The starting design was a 120-residue nanobody that lay across helices of a DUF86 domain-containing protein from Desulfuribacillus alkaliarsenatis, touching them with all three CDR loops and part of its framework. Every structure and binding effect here was computed from a predicted interface, not measured.

Target sequence: MLTKKIADLQKNILLLEQIKAEISIDNLHEDEVKYWAIERGLQLSVEIVIDIANILISANDWETPDTYRETLLKLGEKEIVPKAFAEKISGMAHFRNILVHDYLEMDENILKEVLTVGIADIVKYIDYVNRYLKS

Starting nanobody: QVQLQESGGGLVQAGGSLRLSCAASGSISRVYLMGWYRQAPGKEREFVAGIFNNGNTNYADSVKGRFTISRDNDTVYLQMNSLKPEDTAVYYCAAYAFVKEDPEPAEMYWGQGTQVTVSS

Computed backbone of the complex, before any changes:
């Protein structure tokens, strides 16, 4: 289960970077098909990030938090990732809610930030999880 | 900064083999993934193969069973067997790496590309 989730997330990173290399970050709507592919890829990636967190929480018999944000923060509380990093990535819960429920509120500037900073955070998240699993 | 040095491209007959290699160098803290993308004339860049620092590999469906990616530290290799004319493209090495700076920035880095031509 966990191994499959990590592999799926890694595959999403490879595909997102492919699309990112083909677009202008300053004009994301230049190609609407690629724009939709980016949104979907980012949505799936955030969902997998949260799924991994839930699997780790369940595997340790820790109490499941009520929100996705608190779920990500708990990884910092339990030292699976650094606390400062957990706080940084807890914003993925908000971003995911916009993608799923509030499409009309999606702002190109938010998507730009996620493409430039958020992918690096997902990569770092995988690295922390892998190091935790080896310990 | 980070530099990617590619080698191993060239001209080969269909059914033949080539081995690409790429070394990442510079102020690198760590490399999370390395891989290969390709772009044929008139087409968009597409993913070929990738390998992460935990050993997980990914392949495009079009190359599964024919191509093998492997890694030794900060050098990635792509063994390409049973080459087809459809594999003709510029092959780009890519690395997702964190550099030695404060704060530690990270991004995907790209090589200049190496031409692979498969004649029928």

Numbering is sequential along each chain, and residues belong to the nanobody unless labelled as the target's. Leu33, Phe47 and Phe52 gathered around target Leu14, while Tyr32 and Tyr96 rested on target Val123. Polar contacts bordered this hydrophobic core, including a salt bridge from Arg30 to target Asp127. Each variant was made from the best design so far, called the parent.

The first variant combined p.Phe52Trp and p.Asn54Asp in CDR2, and its predicted binding outlook was strongly positive. Phe52 had touched target Gln10 and Leu14, and the larger indole also reached target Ile13 and Val123. Asp54 kept asparagine's hydrogen bond to target Gln10 and added one to target Asn130. Either fuller packing or the extra hydrogen bonding could have helped, and both substitutions were carried forward.

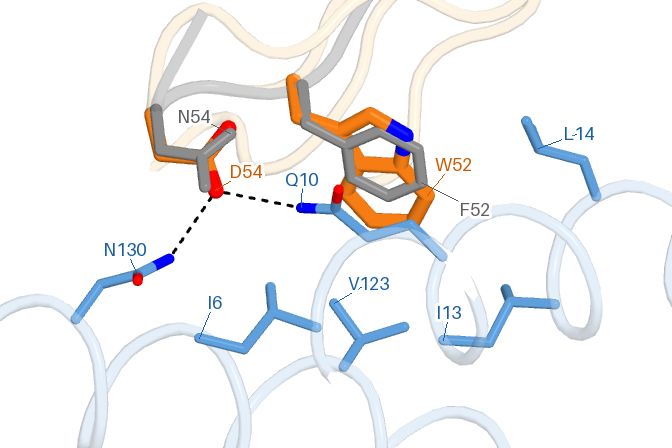
The substitutions p.Phe52Trp and p.Asn54Asp near target Gln10, Ile13, Leu14, Val123 and Asn130, with old side chains gray, new ones orange and target residues blue. Each close-up shows one of several predicted models, with close polar atoms joined by dashes; the text goes by what most predictions agree on, which may be fewer bonds.

Per the model, binding after p.Asn58Met in CDR2 and p.Phe98Ser in CDR3 moved upward. In the parent, Asn58 had touched only target Leu14, whereas methionine also lay along target Ala7, Gln10 and Lys11. Position 98 had no consistent contact in either design, and Asp102 gained bonds to target Lys124 and Tyr128. The longer nonpolar chain was a plausible contributor, though untested alone. This variant became the parent.

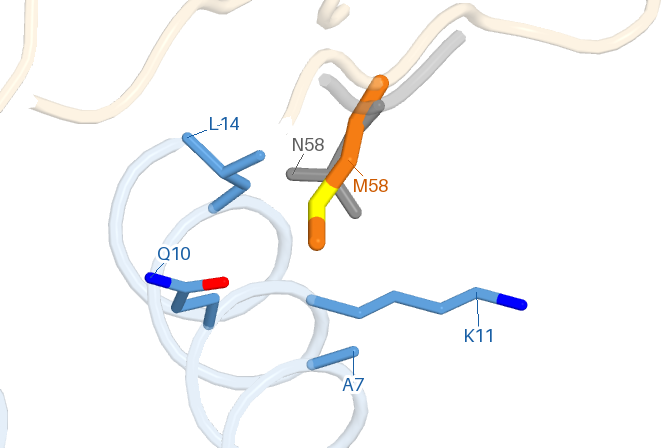
The p.Asn58Met substitution beside target Ala7, Gln10, Lys11 and Leu14.

In CDR1, p.Arg30Leu was predicted to make the nanobody neither a tighter nor a looser binder. Arginine had formed a salt bridge with target Asp127 while sitting near the like charge of target Arg131, and leucine merely grazed both. Losing attraction and repulsion together may have evened out. The parent stayed.

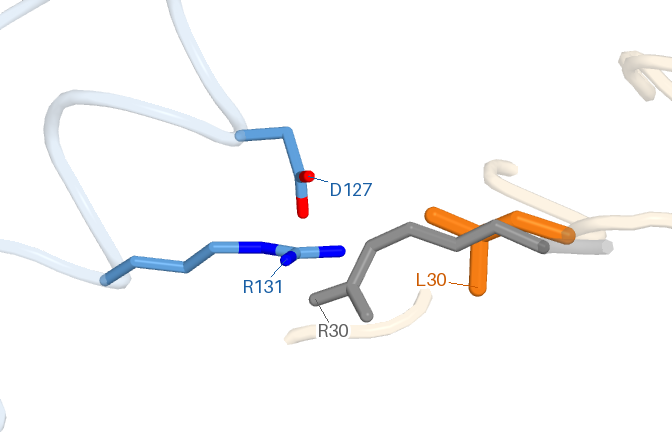
The p.Arg30Leu substitution with target Asp127 and Arg131.

The p.Trp52Phe variant, a reversion in CDR2, was expected to bind on par with the parent. Phenylalanine gave up target Val123 but still covered target Gln10, Ile13 and Leu14. The smaller ring apparently sufficed in this background, a reason not to credit the earlier gain to tryptophan alone. Trp52 was retained.

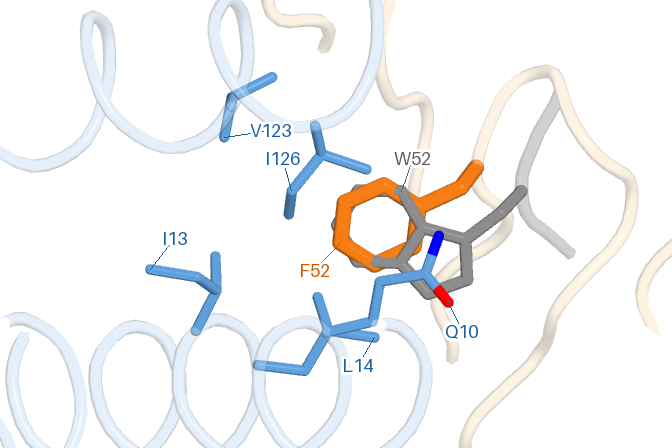
The p.Trp52Phe reversion among target Gln10, Ile13, Leu14 and Val123.

For p.Tyr32Glu in CDR1 with p.Tyr96Val in CDR3, the computed outlook was strongly negative. Tyr32 had lain against target Val123, Lys124 and Asp127. Glutamate paired with that lysine but brought a negative charge close to the aspartate. Tyr96 had hydrogen-bonded to target Glu17 and covered target Ala120 and Val123, and the short valine reached only the last. Either change could have hurt, and neither was kept.

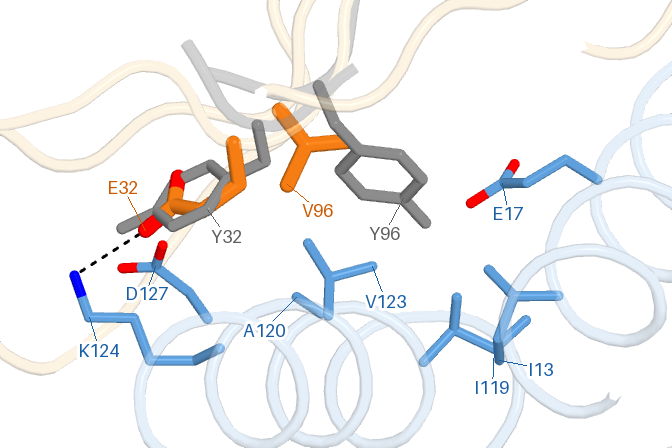
The substitutions p.Tyr32Glu and p.Tyr96Val facing target Glu17, Ala120, Val123, Lys124 and Asp127.

Modelled binding after p.Asp102Thr in CDR3 moved neither up nor down. Aspartate had made salt bridges to target Lys124 and Arg131 and a hydrogen bond to target Tyr128, while threonine found no lasting partner. Those bonds seemed to add little, perhaps because water competes well for charged groups. The parent kept Asp102.

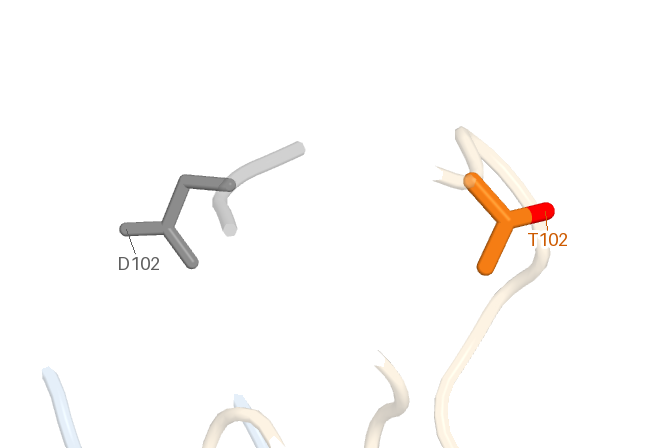
The p.Asp102Thr substitution, with the old binder laid onto the new pose.

Together, p.Trp52Tyr in CDR2 and p.Tyr96Asn in CDR3 were predicted to make a far looser binder. Tyr52 gained a hydrogen bond to the backbone of target Gln10 but lost tryptophan's contact with target Ile13 and Val123. Asn96 still touched target Val123 but no longer reached target Glu17 or Ala120. Thinner packing at either site may have been responsible, and the pair was dropped.

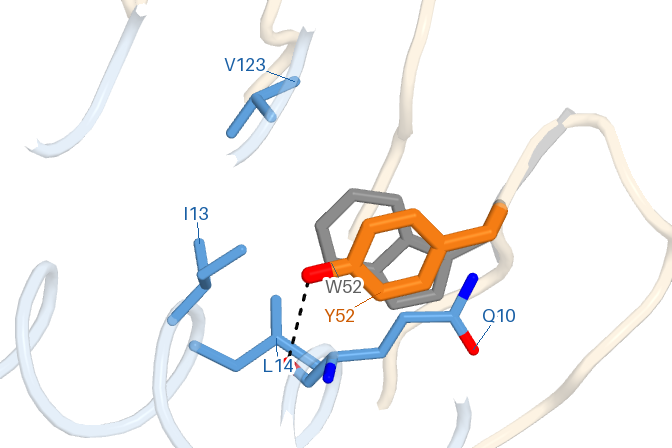
The p.Trp52Tyr substitution near target Gln10, Ile13, Leu14 and Val123.

The variant with p.Trp52Leu in CDR2 and p.Ala106Met in CDR3 was expected to bind much more weakly than the parent. Trp52 had spanned the hydrophobic patch around target Leu14, while Ala106 had only brushed target Ala120 and Lys124. The variant could not be placed reliably, so there were no new contacts to explain the result. It was discarded.

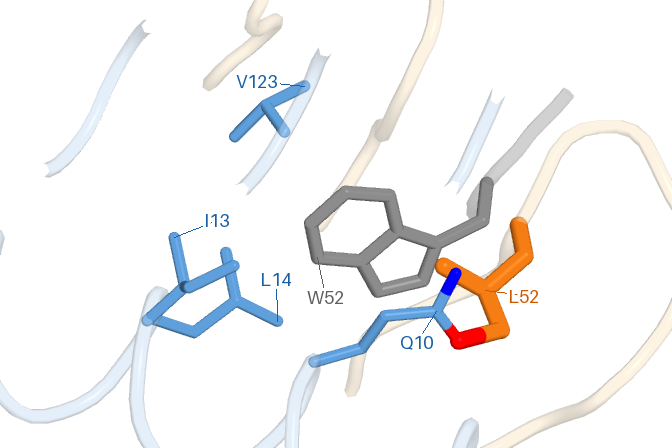
The p.Trp52Leu substitution with target Gln10, Ile13, Leu14 and Val123.

With p.Trp52Arg in CDR2 and p.Met108Asn in CDR3, the predicted outlook was strongly negative. Trp52 had covered the same patch and Met108 had leaned on target Glu17, but the variant's position was too uncertain to assign contacts. A charge on that nonpolar surface could be costly, although the substitutions were not tested separately. The parent stood.

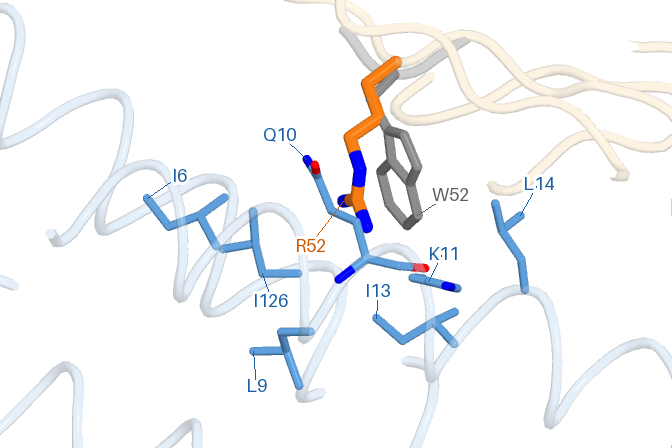
The p.Trp52Arg substitution, laid onto the earlier design's pose, near target Gln10, Ile13, Leu14 and Ile126.

According to the model, p.Met108Arg in CDR3 moved binding upward. Where methionine had simply touched target Glu17, arginine formed a salt bridge with it, despite the nearby positive charge of target Lys20. Trp52 also reached target Ile126, and framework residues Tyr37 and Phe47 traded hydrogen bonds for packing against target Ala21 and Gln18, respectively. The gain may have come from this wider resettling as much as from the charge pair. This variant became the parent.

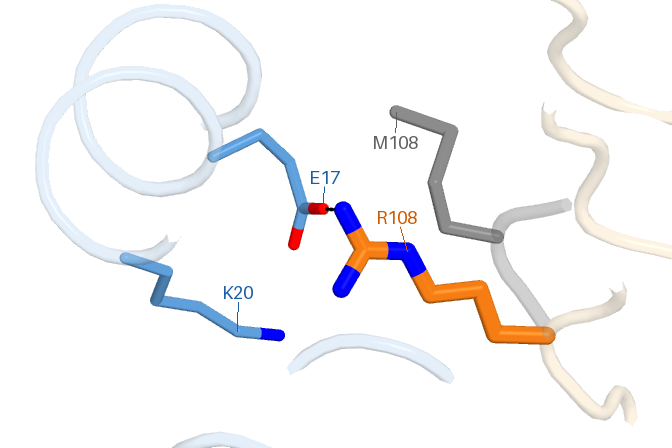
The p.Met108Arg substitution beside target Glu17 and Lys20.

In CDR2, p.Met58Tyr left predicted binding neither tighter nor looser. Tyrosine kept methionine's contacts with target Lys11 and Leu14 but lost target Leu15, suggesting that either sizeable, largely nonpolar side chain could cover this surface. Met58 stayed.

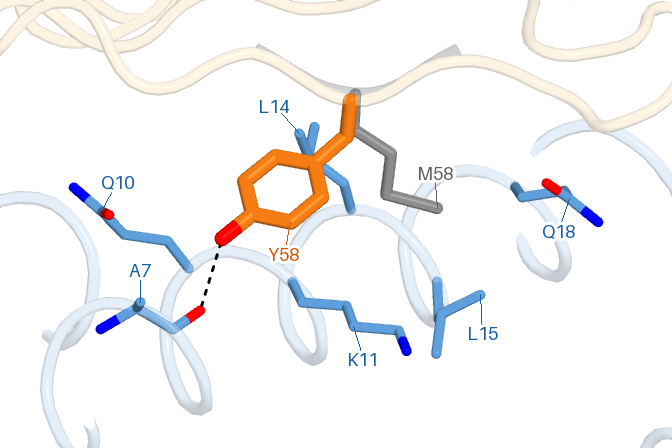
The p.Met58Tyr substitution alongside target Lys11, Leu14 and Leu15.

The p.Asn53Arg variant, also in CDR2, was expected to bind about as well as the parent. A hydrogen bond to target Asp127 became a salt bridge. With Arg30 already paired to that aspartate, another positive charge may have had little to add, and it was not adopted.

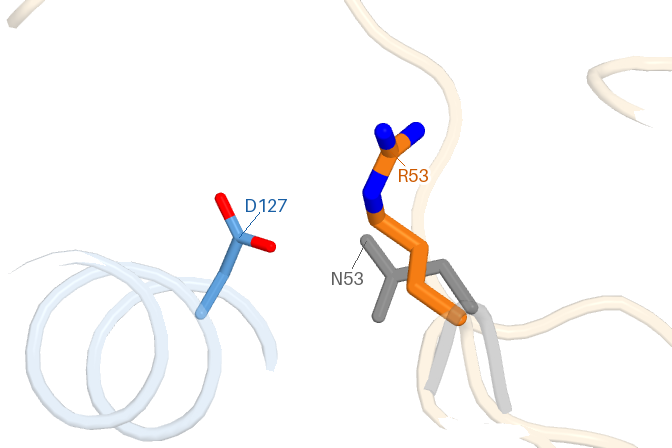
The p.Asn53Arg substitution next to target Asp127.

The computed outlook for p.Tyr96Leu in CDR3 was negative. Leucine lost the hydrogen bond to target Glu17 and the packing against it and target Ala120, and only skimmed target Val123. Hydrophobicity alone apparently could not replace tyrosine's reach and hydroxyl, so Tyr96 remained.

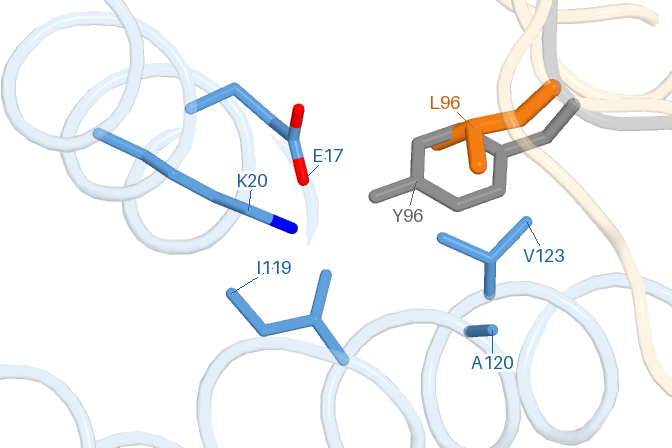
The p.Tyr96Leu substitution among target Glu17, Ala120 and Val123.

Per the model, binding held level after p.Pro103Asp in CDR3. Proline had made only glancing contact with target Lys124, whereas aspartate hydrogen-bonded to it through its own backbone. The new carboxylate formed no salt bridge, which may be why little changed. The parent kept proline.

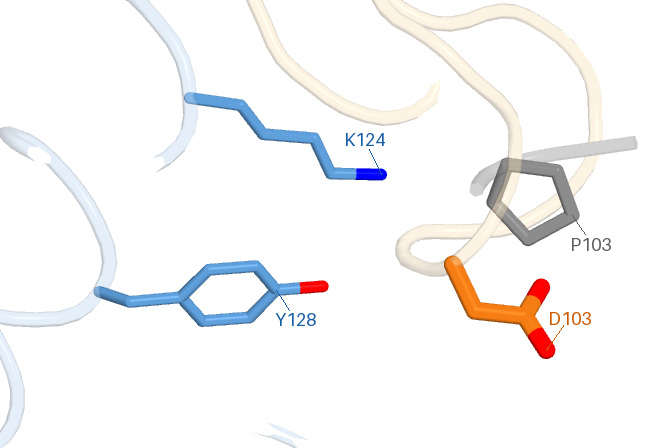
The p.Pro103Asp substitution near target Lys124 and Tyr128.

The CDR3 pair p.Glu104Asp and p.Arg108Leu was predicted to make the binder neither tighter nor looser. Position 104 kept its backbone hydrogen bond to target Lys124, but Leu108 lost the salt bridge and hardly met target Glu17. It also escaped the repulsion from target Lys20, which may have partly compensated. The salt bridge therefore did not look essential, though the parent was retained.

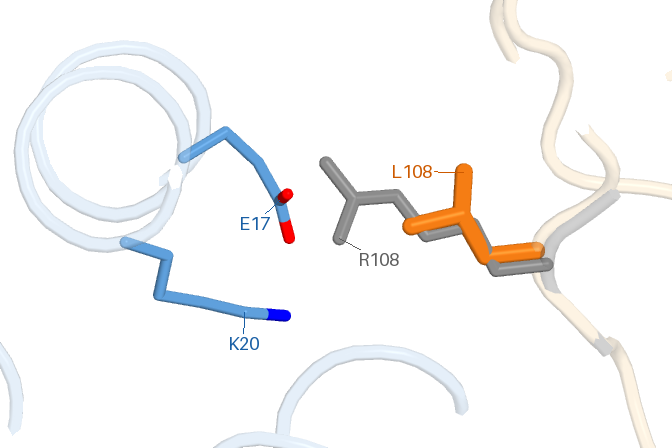
The p.Arg108Leu substitution with target Glu17 and Lys20.

The variant carrying p.Arg30Ser in CDR1 and p.Asp54Tyr in CDR2 was expected to bind far more weakly. Ser30 exchanged the salt bridge to target Asp127 for a hydrogen bond to target Arg131. Tyr54 lost the hydrogen bonds to target Gln10 and Asn130, resting instead against target Asn130 and Lys134. Since leucine had been tolerated at position 30, position 54 was the likelier cause, but serine could not be cleared. Both substitutions were dropped.

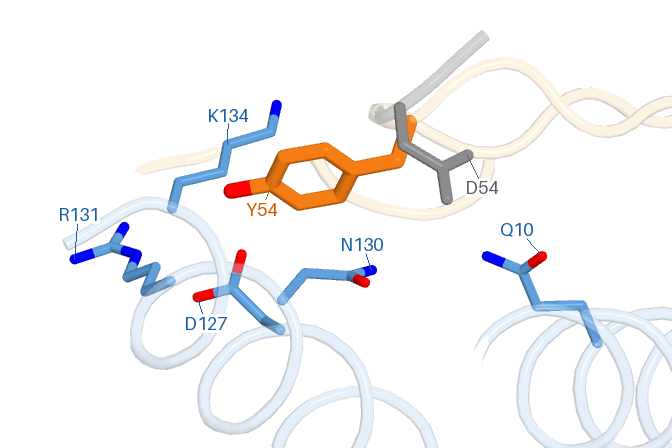
The p.Asp54Tyr substitution near target Gln10, Asn130 and Lys134.

For p.Trp52Met with p.Met58Asp, both in CDR2, the modelled outlook was strongly negative. Met52 kept target Gln10 and Ile126 but lost target Ile13, Leu14 and Val123. Asp58 lost target Lys11 and Leu15, leaving a charged side chain against target Leu14. Poorer coverage of the hydrophobic patch was a plausible explanation, and the parent stayed.

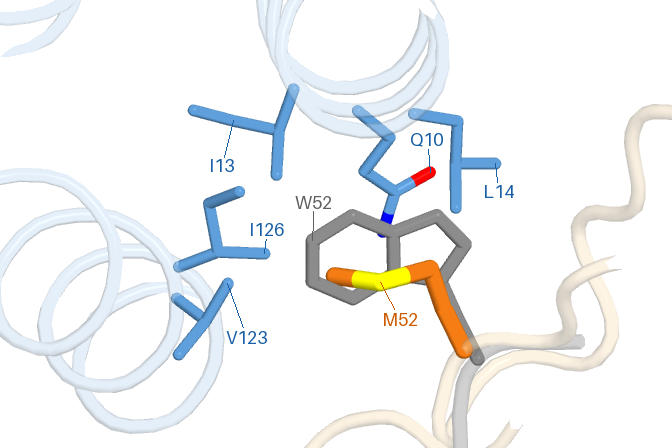
The p.Trp52Met substitution among target Gln10, Ile13, Leu14, Val123 and Ile126.

In the model, p.Tyr96Gln in CDR3 moved binding downward. Glutamine preserved the hydrogen bond to target Glu17 but lost the ring's packing against that residue and target Ala120 and Val123. The hydrogen bond alone seemed insufficient, and the substitution was not kept.

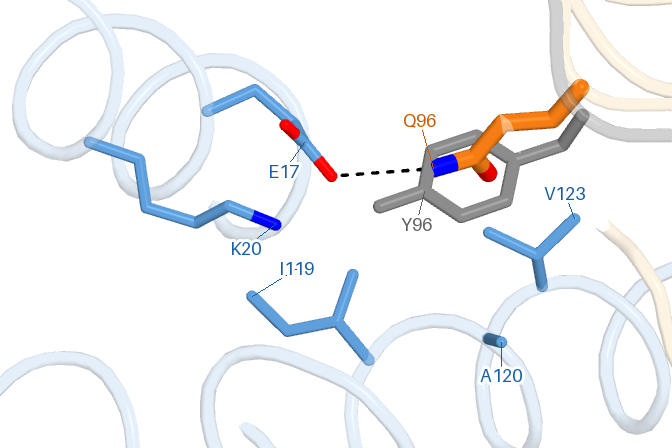
The p.Tyr96Gln substitution facing target Glu17, Ala120 and Val123.

The best design overall carried p.Phe52Trp, p.Asn54Asp, p.Asn58Met, p.Phe98Ser and p.Met108Arg. Its interface was modelled with confidence, and its predicted binding was far better than the starting design's.

Final nanobody: QVQLQESGGGLVQAGGSLRLSCAASGSISRVYLMGWYRQAPGKEREFVAGIWNDGNTMYADSVKGRFTISRDNDTVYLQMNSLKPEDTAVYYCAAYASVKEDPEPAERYWGQGTQVTVSS

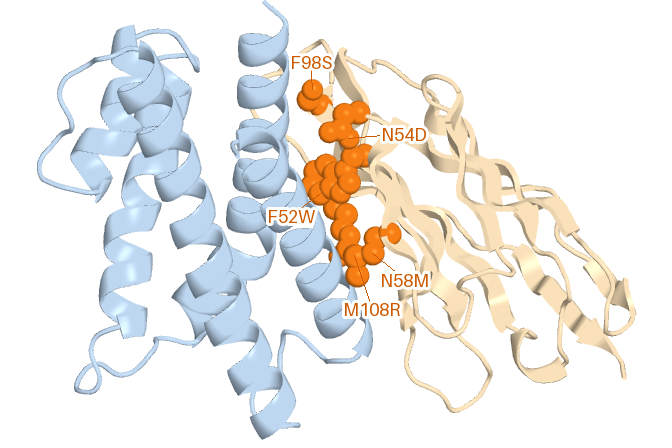
The final complex, with the target pale blue, the binder pale orange and side chains that differ from the start as orange spheres.

For this target, the predictions favored broad aromatic side chains over target Ile13, Leu14, Ala120 and Val123. The clearest case was Tyr96, which combined ring packing with a hydrogen bond to target Glu17, and which neither leucine nor glutamine could replace. Position 52 did best with tryptophan or phenylalanine, and position 58 with methionine or tyrosine. Around that core, the favored design kept Tyr32, placed Asp54 between target Gln10 and Asn130, and set Arg108 against target Glu17, although a variant with Leu108 did about as well.

The single substitutions at positions 30, 53, 102 and 103 made little predicted difference, even when salt bridges came or went. The predictions argued most directly against removing the ring at position 96. With less certainty, because these changes came in pairs, they also argued against tyrosine or nonaromatic residues at 52, acids at 32 or 58, and a bulky ring at 54.